# An antibody Fv against a SiaC family protein

The surface covered by the binder was a stretch of β-strands and their adjoining loops on a SiaC family regulatory phosphoprotein domain-containing protein from Chloracidobacterium. It mixed charged side chains with exposed tyrosines and small hydrophobic patches. All structures and outcomes described here were predicted by computation, and none was measured experimentally.

Target sequence: MQTLYIEKTKATPRIAFDAATGILNMEGDSYPENAMHFYQPVLDWLSLYLIESFTPITLNFRLDYFNTSSSKCIITILEMVEHAVKAGRTVTLNWHYYEDDDDMREHGEEFAEDFSIPFKFVAIPS

Starting Fv: VH: QVQLVQSGAEVKKPGASVKVSCKGSGYTFTDHPMHWVRQAPGQRLEWIGEIKPDAGIIKYNQKFKGRVTLTVDISASTAYMELSSLRSEDTAVYYCARADYPNDVLIFDIWGQGTLVTVSS VL: DVVMTQSPLSLPVTPGEPASISCRSSQSLVEEGFTPYLNWYLQKPGQSPQLLIYGISNRYSGVPDRFSGSGSGTDFTLKISRVEAEDVGVYYCMQTYGDPKTFGQGTKVEIK

Computed backbone of the complex, before any changes:
């Protein structure tokens, strides 16, 4: 299965999901005009990946900003990953946040409360 | 051709405010975040903050939060940096810098010519 | 803040000779699967900074091939294979990982 790569723009994150290593990275900003259009390839890739592979997953989020429509797509990603965790797959989610960004930390904490996925909170110096 | 042209040098007294303008030309202004960086005499470059013109999303270096305001006038393709409660240590050259993302890496590809702000009593 | 430390701070060079500038970060700027967070700028006398190298090793458009960047983790190097008179100025490394973005102290390259 090939790596999923989507280049970063001013309004959409870089996506680098590597099936061979299980390292799934998302970084940058997310405020696309049509969040589902942007995220649909990510959801499609992840759906297939979770069926074809059993490699441990390291899911890394380093988002500087995301809007409400992107949050809904992120929730869908987390729902898919949670299903795999409940089926016995090893997953670690690293939620990156700037130390002075209370909102981003709070978003990660809310997700961690809502999902049975092991979260690690990674403070970026600020 | 792409360029950023800043407003002219300013002399201010402590406690005053300064507003530096940065006019972009030769590109679509809303496609590129604008960053502000300063350099005090003989000192390293210091990042002040970023504004995304299309969404109005702003991020400040915490050192300046509460004293700095970043704004844009999209119709004039102009970014502004206002620094209030000036002190002598705010004497510096202030630059605007355009962001771009080659190979997904944040860079400053175009810089303004710089605006000297002198704060003296 | 992510602290960026350059050495040397002053680098007198003879034209035609190589030069090397070191930059160290207080934490890693390289993580597997993420973009590298280290750039190099040159500020020539009386000018605005200009980009030389981005993402550790990529030369920006128009930058001569005598400039190269390398490094990993917390240690990074800018090399000039043969220094020319036009290369004088102050070289800065910059990290884009942390908030705020931070620069090294600068390395002043001058002809001796």
């Amino acid at each position: 299965m090939q790596t999923l790569y989507i280049e970063k723009t001013k309004a959409t994150p870089r996506i680098a999901f590597d099936a061979a290593t299980g390292i799934l990275n998302m970084e940058g900003d997310s405020y696309p005009e049509n969040a589902m259009h942007f995220y649909q390839p990510v959801l499609d890739w992840l759906s297939l990946y979770l069926i074809e592979s059993f490699t441990p997953i390291t899911l890394n989020f380093r988002l500087d900003y995301f809007n409400t429509s992107s949050s809904k797509c992120i929730i869908t990603i987390l729902e898919m990953v949670e299903h795999a965790v409940k089926a016995g797959r090893t997953v670690t989610l690293n939620w990156h946040y700037y130390e002075d960004d209370d909102d981003m930390r709070e978003h990660g904490e809310e997700f961690a409360e809502d999902f049975s996925i092991p979260f690690k909170f990674v403070a970026i110096p600020s | 051709q792409v360029q950023l042209v800043q407003s002219g040098a300013e002399v201010k007294k402590p406690g005053a405010s300064v507003k530096v303008s940065c006019k972009g030309s030769g590109y679509t202004f809303t496609d590129h975040p604008m960053h502000w960086v300063r350099q005090a005499p003989g000192q390293r470059l210091e990042w002040i903050g970023e504004i995304k013109p299309d969404a109005g999303i702003i991020k400040y270096n915490q050192k300046f939060k509460g004293r700095v305001t970043l704004t844009v006038d999209i119709s004039a393709s102009t970014a502004y940096m206002e620094l209030s409660s000036l002190r002598s240590e705010d004497t510096a050259v202030y630059y605007c810098a355009r962001a771009d993302y080659p190979n997904d890496v944040l860079i400053f590809d175009i810089w303004g010519q710089g605006t000297l702000v002198t704060v003296s009593s | 803040d992510v602290v960026m430390t350059q050495s040397p701070l002053s680098l007198p060079v003879t034209p035609g000779e190589p030069a090397s500038i070191s930059c160290r970060s207080s934490q890693s700027l390289v993580e597997e699967g993420f973009t590298p967070y280290l750039n190099w700028y040159l500020q020539k006398p009386g000018q605005s900074p200009q980009l030389l190298i981005y993402g550790i090793s990529n030369r920006y458009s128009g930058v001569p091939d005598r400039f190269s960047g390398s490094g990993s983790g917390t240690d990074f190097t800018l090399k000039i294979s043969r220094v020319e008179a036009e290369d004088v100025g102050v070289y800065y490394c910059m990290q884009t990982y942390g908030d705020p973005k931070t620069f090294g102290q600068g390395t002043k390259v001058e002809i001796k």

Binder residues carry the prefix VH or VL, and residues without a prefix belong to the target. Numbering is sequential along each chain and follows no antibody scheme.

In the starting design, CDR-H2 lay against the loop residues Lys10, Asp29, Tyr31 and Tyr65, while CDR-H3 met Tyr5, Lys8 and Arg14. CDR-L1 crossed the strands around Asn25, Glu27 and Arg62, and CDR-L3 reached Tyr98 and the target's C-terminal end. Each candidate was made from, and compared with, the best design up to that point, called the baseline.

## CDR-H2 and the loop tyrosines

The first candidate carried VH p.Ala55Ile, replacing an alanine that rested against Tyr31. It scored above the starting design and became the baseline. Isoleucine reached both Tyr31 and Tyr65, so its larger hydrocarbon side chain probably covered more aromatic surface. Other contacts shifted too: VH Asp31 gained a salt bridge to Lys10, while VH Lys52 and VH Ile57 lost their packing against Tyr31.

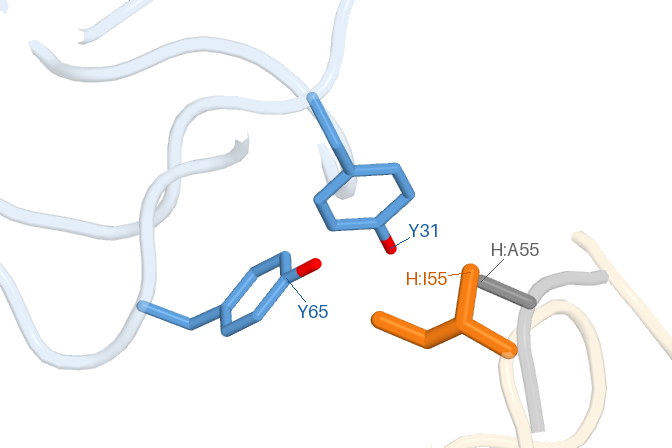
VH p.Ala55Ile is shown beside Tyr31 and Tyr65, with the old side chain in gray, the new one in orange and target residues in blue. Each close-up shows one of several predicted models, with close polar atoms joined by dashes; only those that persist from model to model count as bonds in the text.

## CDR-L1 across the strands

VL p.Thr35Tyr changed a threonine that leaned on Arg14 and hydrogen-bonded to Glu27. The result was a large predicted loss. Tyrosine still touched Arg14, but the side-chain bond to Glu27 was gone. Although both amino acids have a hydroxyl, tyrosine holds it much farther from the backbone, probably too far to serve the same partner.

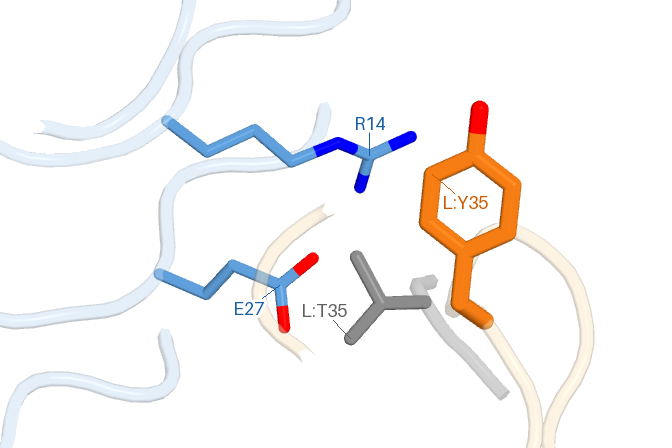
VL p.Thr35Tyr is shown with Arg14 and Glu27 of the target.

In VL p.Gly33Pro, the original glycine used its backbone to hydrogen-bond with Arg14 and Asn25. Predicted affinity decreased sharply. The variant could not be placed reliably on the target, so its contacts were unknown. Proline lacks an amide hydrogen and restricts backbone angles, and either property might have disrupted this part of the loop.

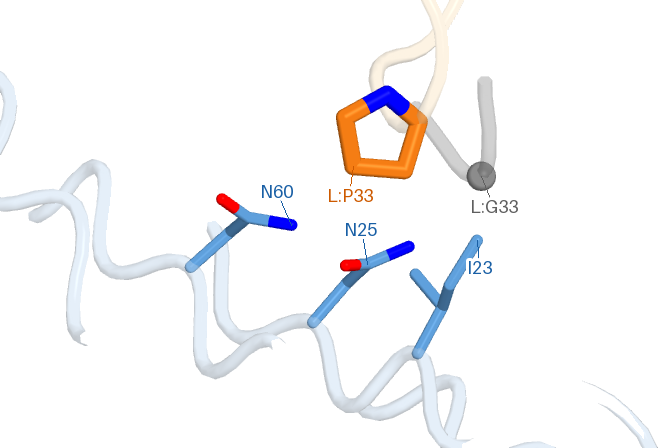
The site of VL p.Gly33Pro appears with Ile23, Asn25 and Asn60.

## The VH loops around Lys10 and Tyr31

VH p.Asp31Thr replaced the CDR-H1 aspartate that formed a salt bridge with Lys10. This candidate scored below the baseline. Threonine only grazed the lysine, and the backbone of neighboring VH Thr30 lost its hydrogen bond to it. The negative charge had likely helped hold Lys10 against this loop.

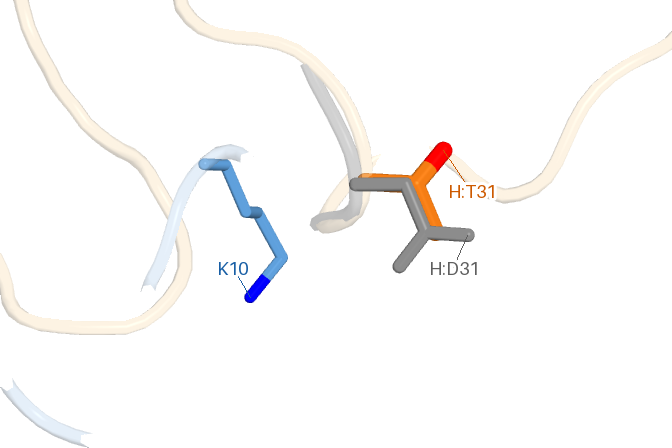
VH p.Asp31Thr is drawn next to the target's Lys10.

VH p.Ile55Arg exchanged the isoleucine lying against Tyr31 and Tyr65 for a long, charged residue. It was predicted to be very harmful, and no dependable arrangement of the complex emerged. Taken with the alanine comparison, this suggested that added size was useful here when it came as a compact, nonpolar side chain.

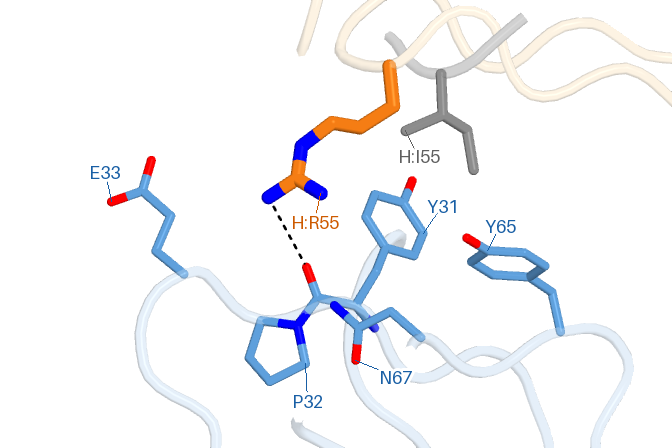
VH p.Ile55Arg appears among Tyr31, Pro32, Glu33, Tyr65 and Asn67.

## CDR-L1 around Asn25

VL p.Phe34Tyr added a hydroxyl to a ring that nestled against Asn25, Glu27, Asn60 and His96. The candidate scored far below the baseline. Its placement was too uncertain for contacts to be read. One plausible explanation was that the ring fitted closely against the strands, leaving no room for an extra polar group at its tip.

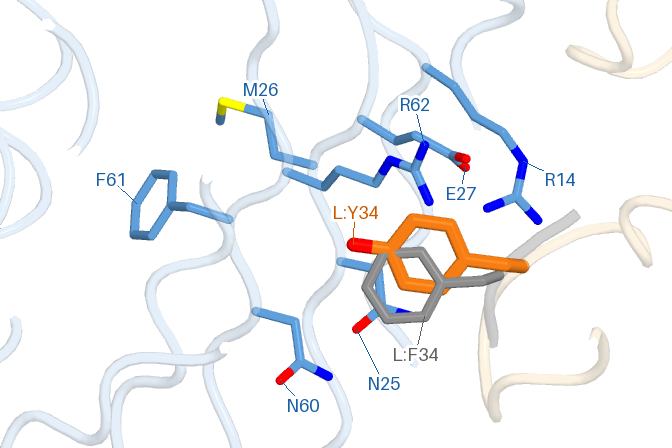
VL p.Phe34Tyr is overlaid on the baseline's pose, near Arg14, Asn25, Glu27, Asn60 and Arg62.

VL p.Glu32Thr altered a glutamate that lay against Ile23 and made a backbone hydrogen bond to Asn25. A large predicted loss followed, again without a trustworthy model of the complex. Threonine branches close to the backbone and might have distorted the loop, or it might have been too short to cover Ile23.

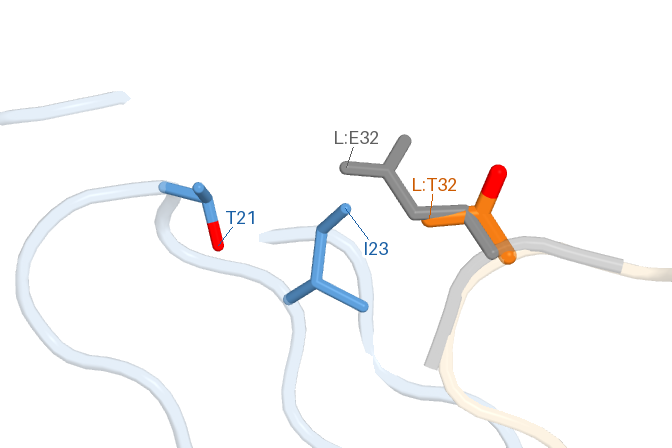
VL p.Glu32Thr is shown alongside Thr21 and Ile23.

## CDR-H3 and the N-terminal strands

VH p.Asp104Ser replaced a well-connected aspartate. It packed against Tyr5, Lys8 and Arg14, hydrogen-bonded to Tyr5 and the Lys8 backbone, and formed a salt bridge with Arg14. Predicted affinity increased, and the substitution joined VH Ile55 in the baseline.

Serine kept those hydrogen bonds and still touched Arg14, while its backbone and that of VH Asn103 gained bonds to Glu7. A small, neutral side chain may have let the loop settle nearer this acidic residue, outweighing the lost salt bridge. Elsewhere, VL Phe34 lost contact with His96.

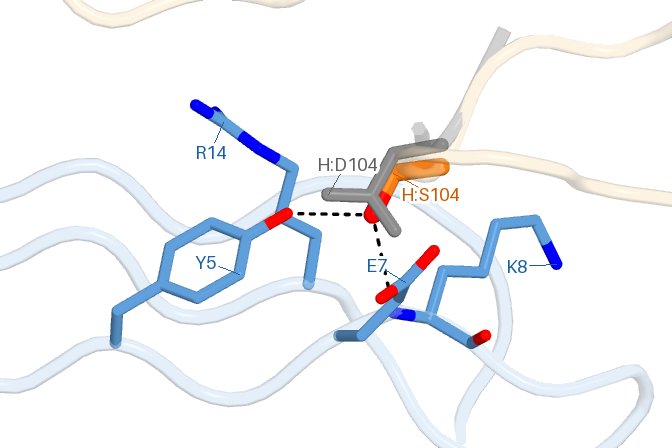
VH p.Asp104Ser is drawn with Tyr5, Glu7, Lys8 and Arg14.

## CDR-L3 and the C-terminal region

VL p.Asp99Lys reversed the charge of a residue that rested on Tyr98, shared a backbone hydrogen bond with Pro125 and sat close to Asp100. The substitution was predicted to be helpful and was carried forward. Lysine preserved the Tyr98 and Pro125 contacts and formed a salt bridge with Asp100, so the benefit probably came from turning repulsion into attraction. New hydrogen bonds also linked VH Lys59 to the Asp64 backbone and VL Lys101 to Tyr98.

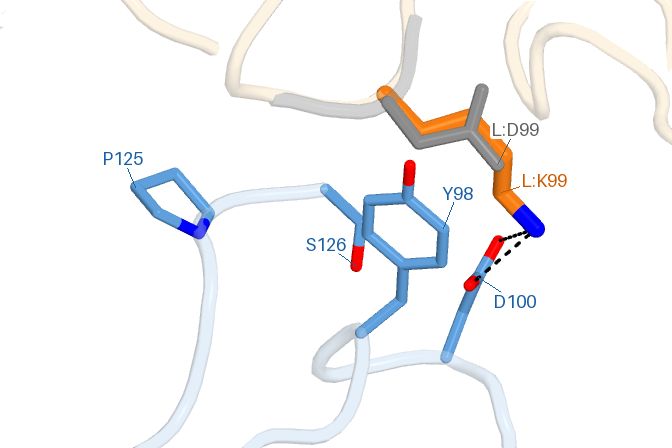
VL p.Asp99Lys appears with Tyr98, Asp100, Pro125 and Ser126.

## CDR-H1 and CDR-L1

VH p.Pro33Leu changed a proline that only brushed Lys10. The candidate scored about level with the baseline and was not retained. Leucine made glancing contact with Lys10 and Tyr31, while VH Asp54 stopped packing against Lys10. Neither side chain seemed to engage the target enough to matter.

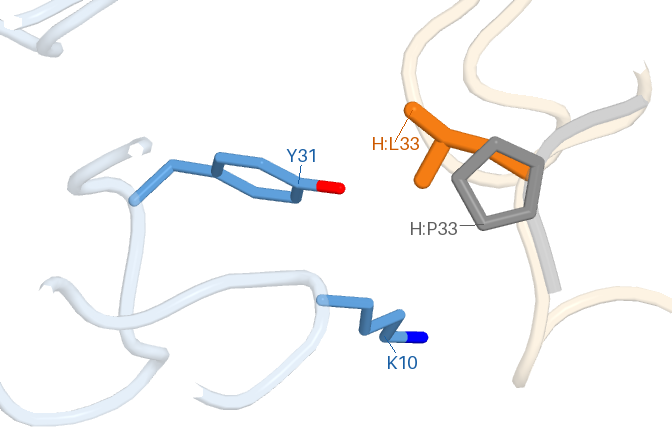
VH p.Pro33Leu is shown near Lys10 and Tyr31.

VL p.Gln27Tyr put an aromatic ring where glutamine had touched Pro125. Predicted affinity was essentially unchanged, and the baseline stood. Tyrosine lay against the same proline and found no new partner, suggesting that either residue could supply this contact.

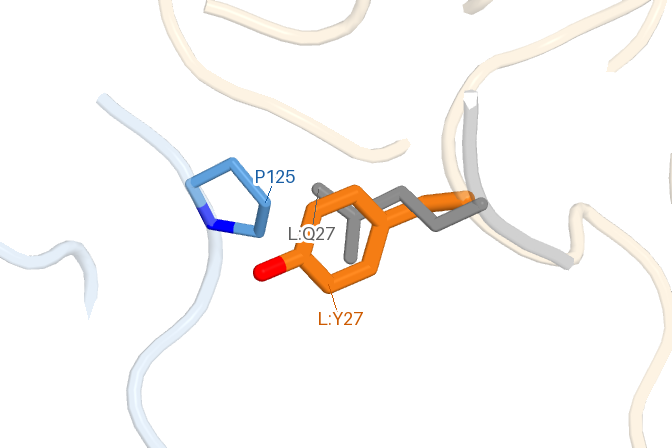
VL p.Gln27Tyr is drawn beside Pro125.

VL p.Glu31Gln removed the charge from a glutamate that formed a salt bridge with Arg62. It was predicted to be harmless, though it offered no advantage and was not kept. Glutamine scarcely reached His96, and the contacts around Arg62 rearranged: VL Tyr37 packed against it and the VL Tyr97 backbone bonded to it, while VL Phe34 lost touch and positively charged VL Lys101 came close. The new contacts may have offset the missing salt bridge.

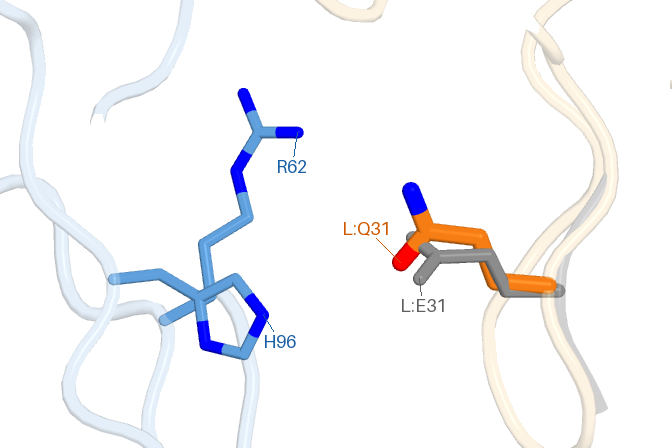
VL p.Glu31Gln appears with Arg62 and His96.

## Aromatic residues in CDR-H3 and CDR-L1

VH p.Tyr101Phe took the hydroxyl off a ring lying along Lys8 and Lys10. There was no clear predicted gain or loss, so tyrosine stayed. Phenylalanine covered the same lysines, which implied that the ring provided the contact and the hydroxyl added little.

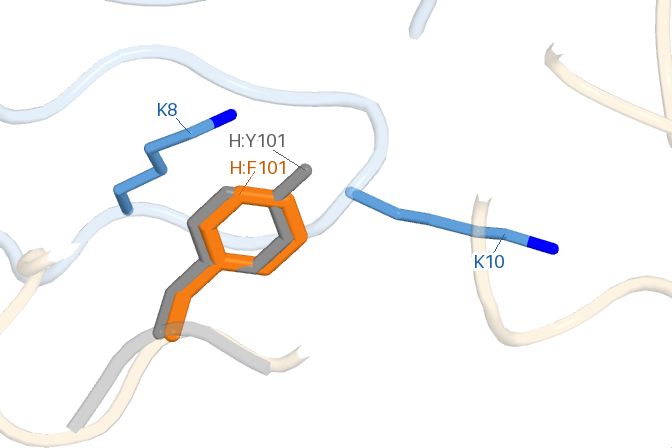
VH p.Tyr101Phe is shown with Lys8 and Lys10.

VL p.Phe34Glu introduced an acid in place of the ring that, in this baseline, contacted Asn25, Glu27, Asn60 and Arg62. Predicted affinity decreased greatly. Glutamate only skimmed Arg14, Asn25 and Asn60, and the changes spread to VH, where VH Asp31 lost its salt bridge and VH Ile55 parted from Tyr65. Loss of the ring's broad packing surface was the likely cause, perhaps worsened by a negative charge near Glu27. Like the tyrosine variant, this pointed to a preference for a wholly nonpolar ring.

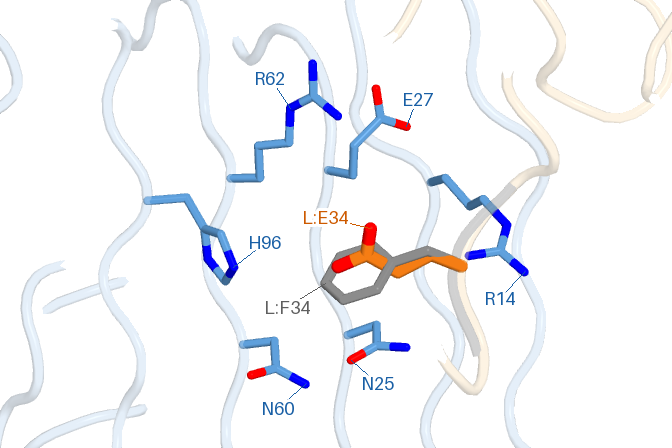
VL p.Phe34Glu is drawn among Arg14, Asn25, Glu27, Asn60, Arg62 and His96.

## VH contacts with Tyr65 and Glu7

VH p.Ile57Met swapped the branched side chain resting on Tyr65 for a more flexible one. The candidate scored much like the baseline, which remained in place. Methionine touched the same tyrosine, so hydrophobic character may have mattered more than exact shape.

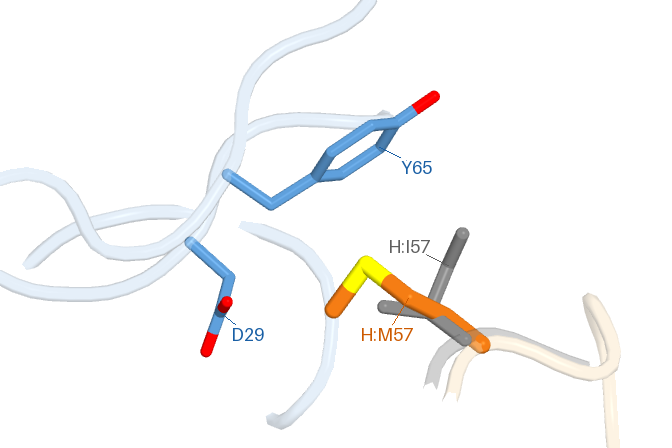
VH p.Ile57Met appears beside Asp29 and Tyr65.

VH p.Asn103Asp placed a charge on a residue whose backbone hydrogen-bonded to Glu7. Predicted affinity hardly moved, and asparagine was retained. Aspartate lost that bond and sat near the like charge of Glu7. Both changes looked unfavorable, so the contacts did not explain the outcome.

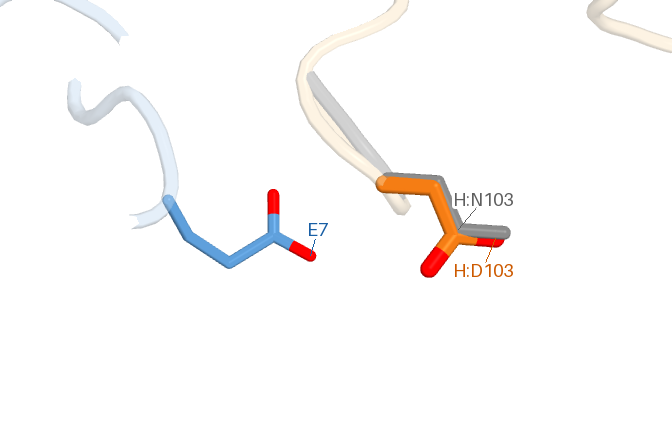
VH p.Asn103Asp is shown next to Glu7.

VH p.Ser104Gly removed the side chain of a serine that touched Arg14, bonded to the Lys8 backbone and by now engaged Glu7 through both backbone and hydroxyl. The substitution was predicted to be harmful. Glycine barely reached Lys8 and Arg14, the hydrogen bonds disappeared, and VH Lys52 lost its packing on Tyr31. Serine probably suited this site because it offered a bonding group, which glycine lacked, without the charge of aspartate.

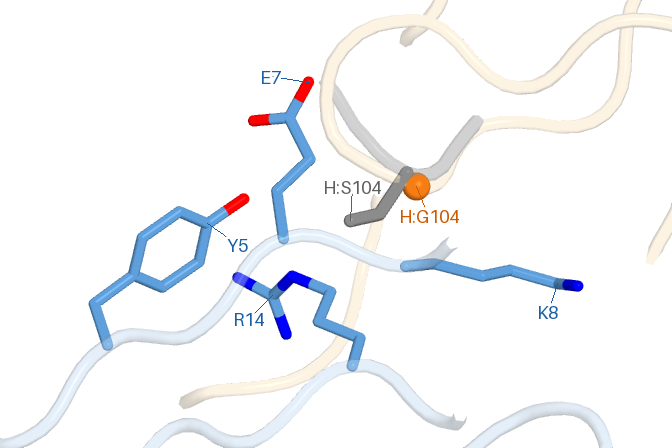
VH p.Ser104Gly is drawn with Tyr5, Glu7, Lys8 and Arg14.

## The interface as a whole

The best design combined VH p.Ala55Ile, VH p.Asp104Ser and VL p.Asp99Lys. It scored far above the starting design, and its interface was predicted with confidence.

Final Fv: VH: QVQLVQSGAEVKKPGASVKVSCKGSGYTFTDHPMHWVRQAPGQRLEWIGEIKPDIGIIKYNQKFKGRVTLTVDISASTAYMELSSLRSEDTAVYYCARADYPNSVLIFDIWGQGTLVTVSS VL: DVVMTQSPLSLPVTPGEPASISCRSSQSLVEEGFTPYLNWYLQKPGQSPQLLIYGISNRYSGVPDRFSGSGSGTDFTLKISRVEAEDVGVYYCMQTYGKPKTFGQGTKVEIK

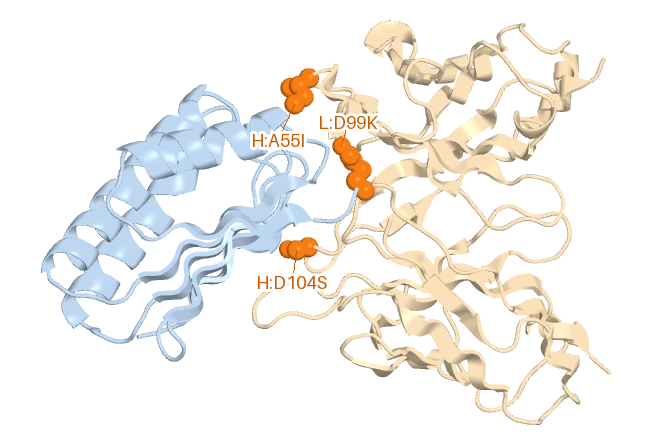
The whole final complex shows the target in pale blue and the binder in pale orange, with side chains that differ from the start as orange spheres.

Across the target's strands, the predictions favored keeping CDR-L1 as VL Glu32, VL Gly33, VL Phe34 and VL Thr35. This segment supplied backbone hydrogen bonds, a nonpolar ring and a short hydroxyl-bearing side chain for Glu27. Elsewhere they favored a compact hydrophobic residue at VH 55 against Tyr31 and Tyr65, an acid at VH 31 facing Lys10, a small neutral hydrogen-bonding residue at VH 104, and a positive charge at VL 99 beside Asp100. VH positions 33, 57, 101 and 103 and VL positions 27 and 31 each tolerated the one alternative tried, without predicted benefit.

The predictions argued against arginine at VH 55, removing the charge at VH 31 and removing the side chain at VH 104. They argued most consistently against altering VL 32 to 35, where even a single added hydroxyl brought a large predicted loss.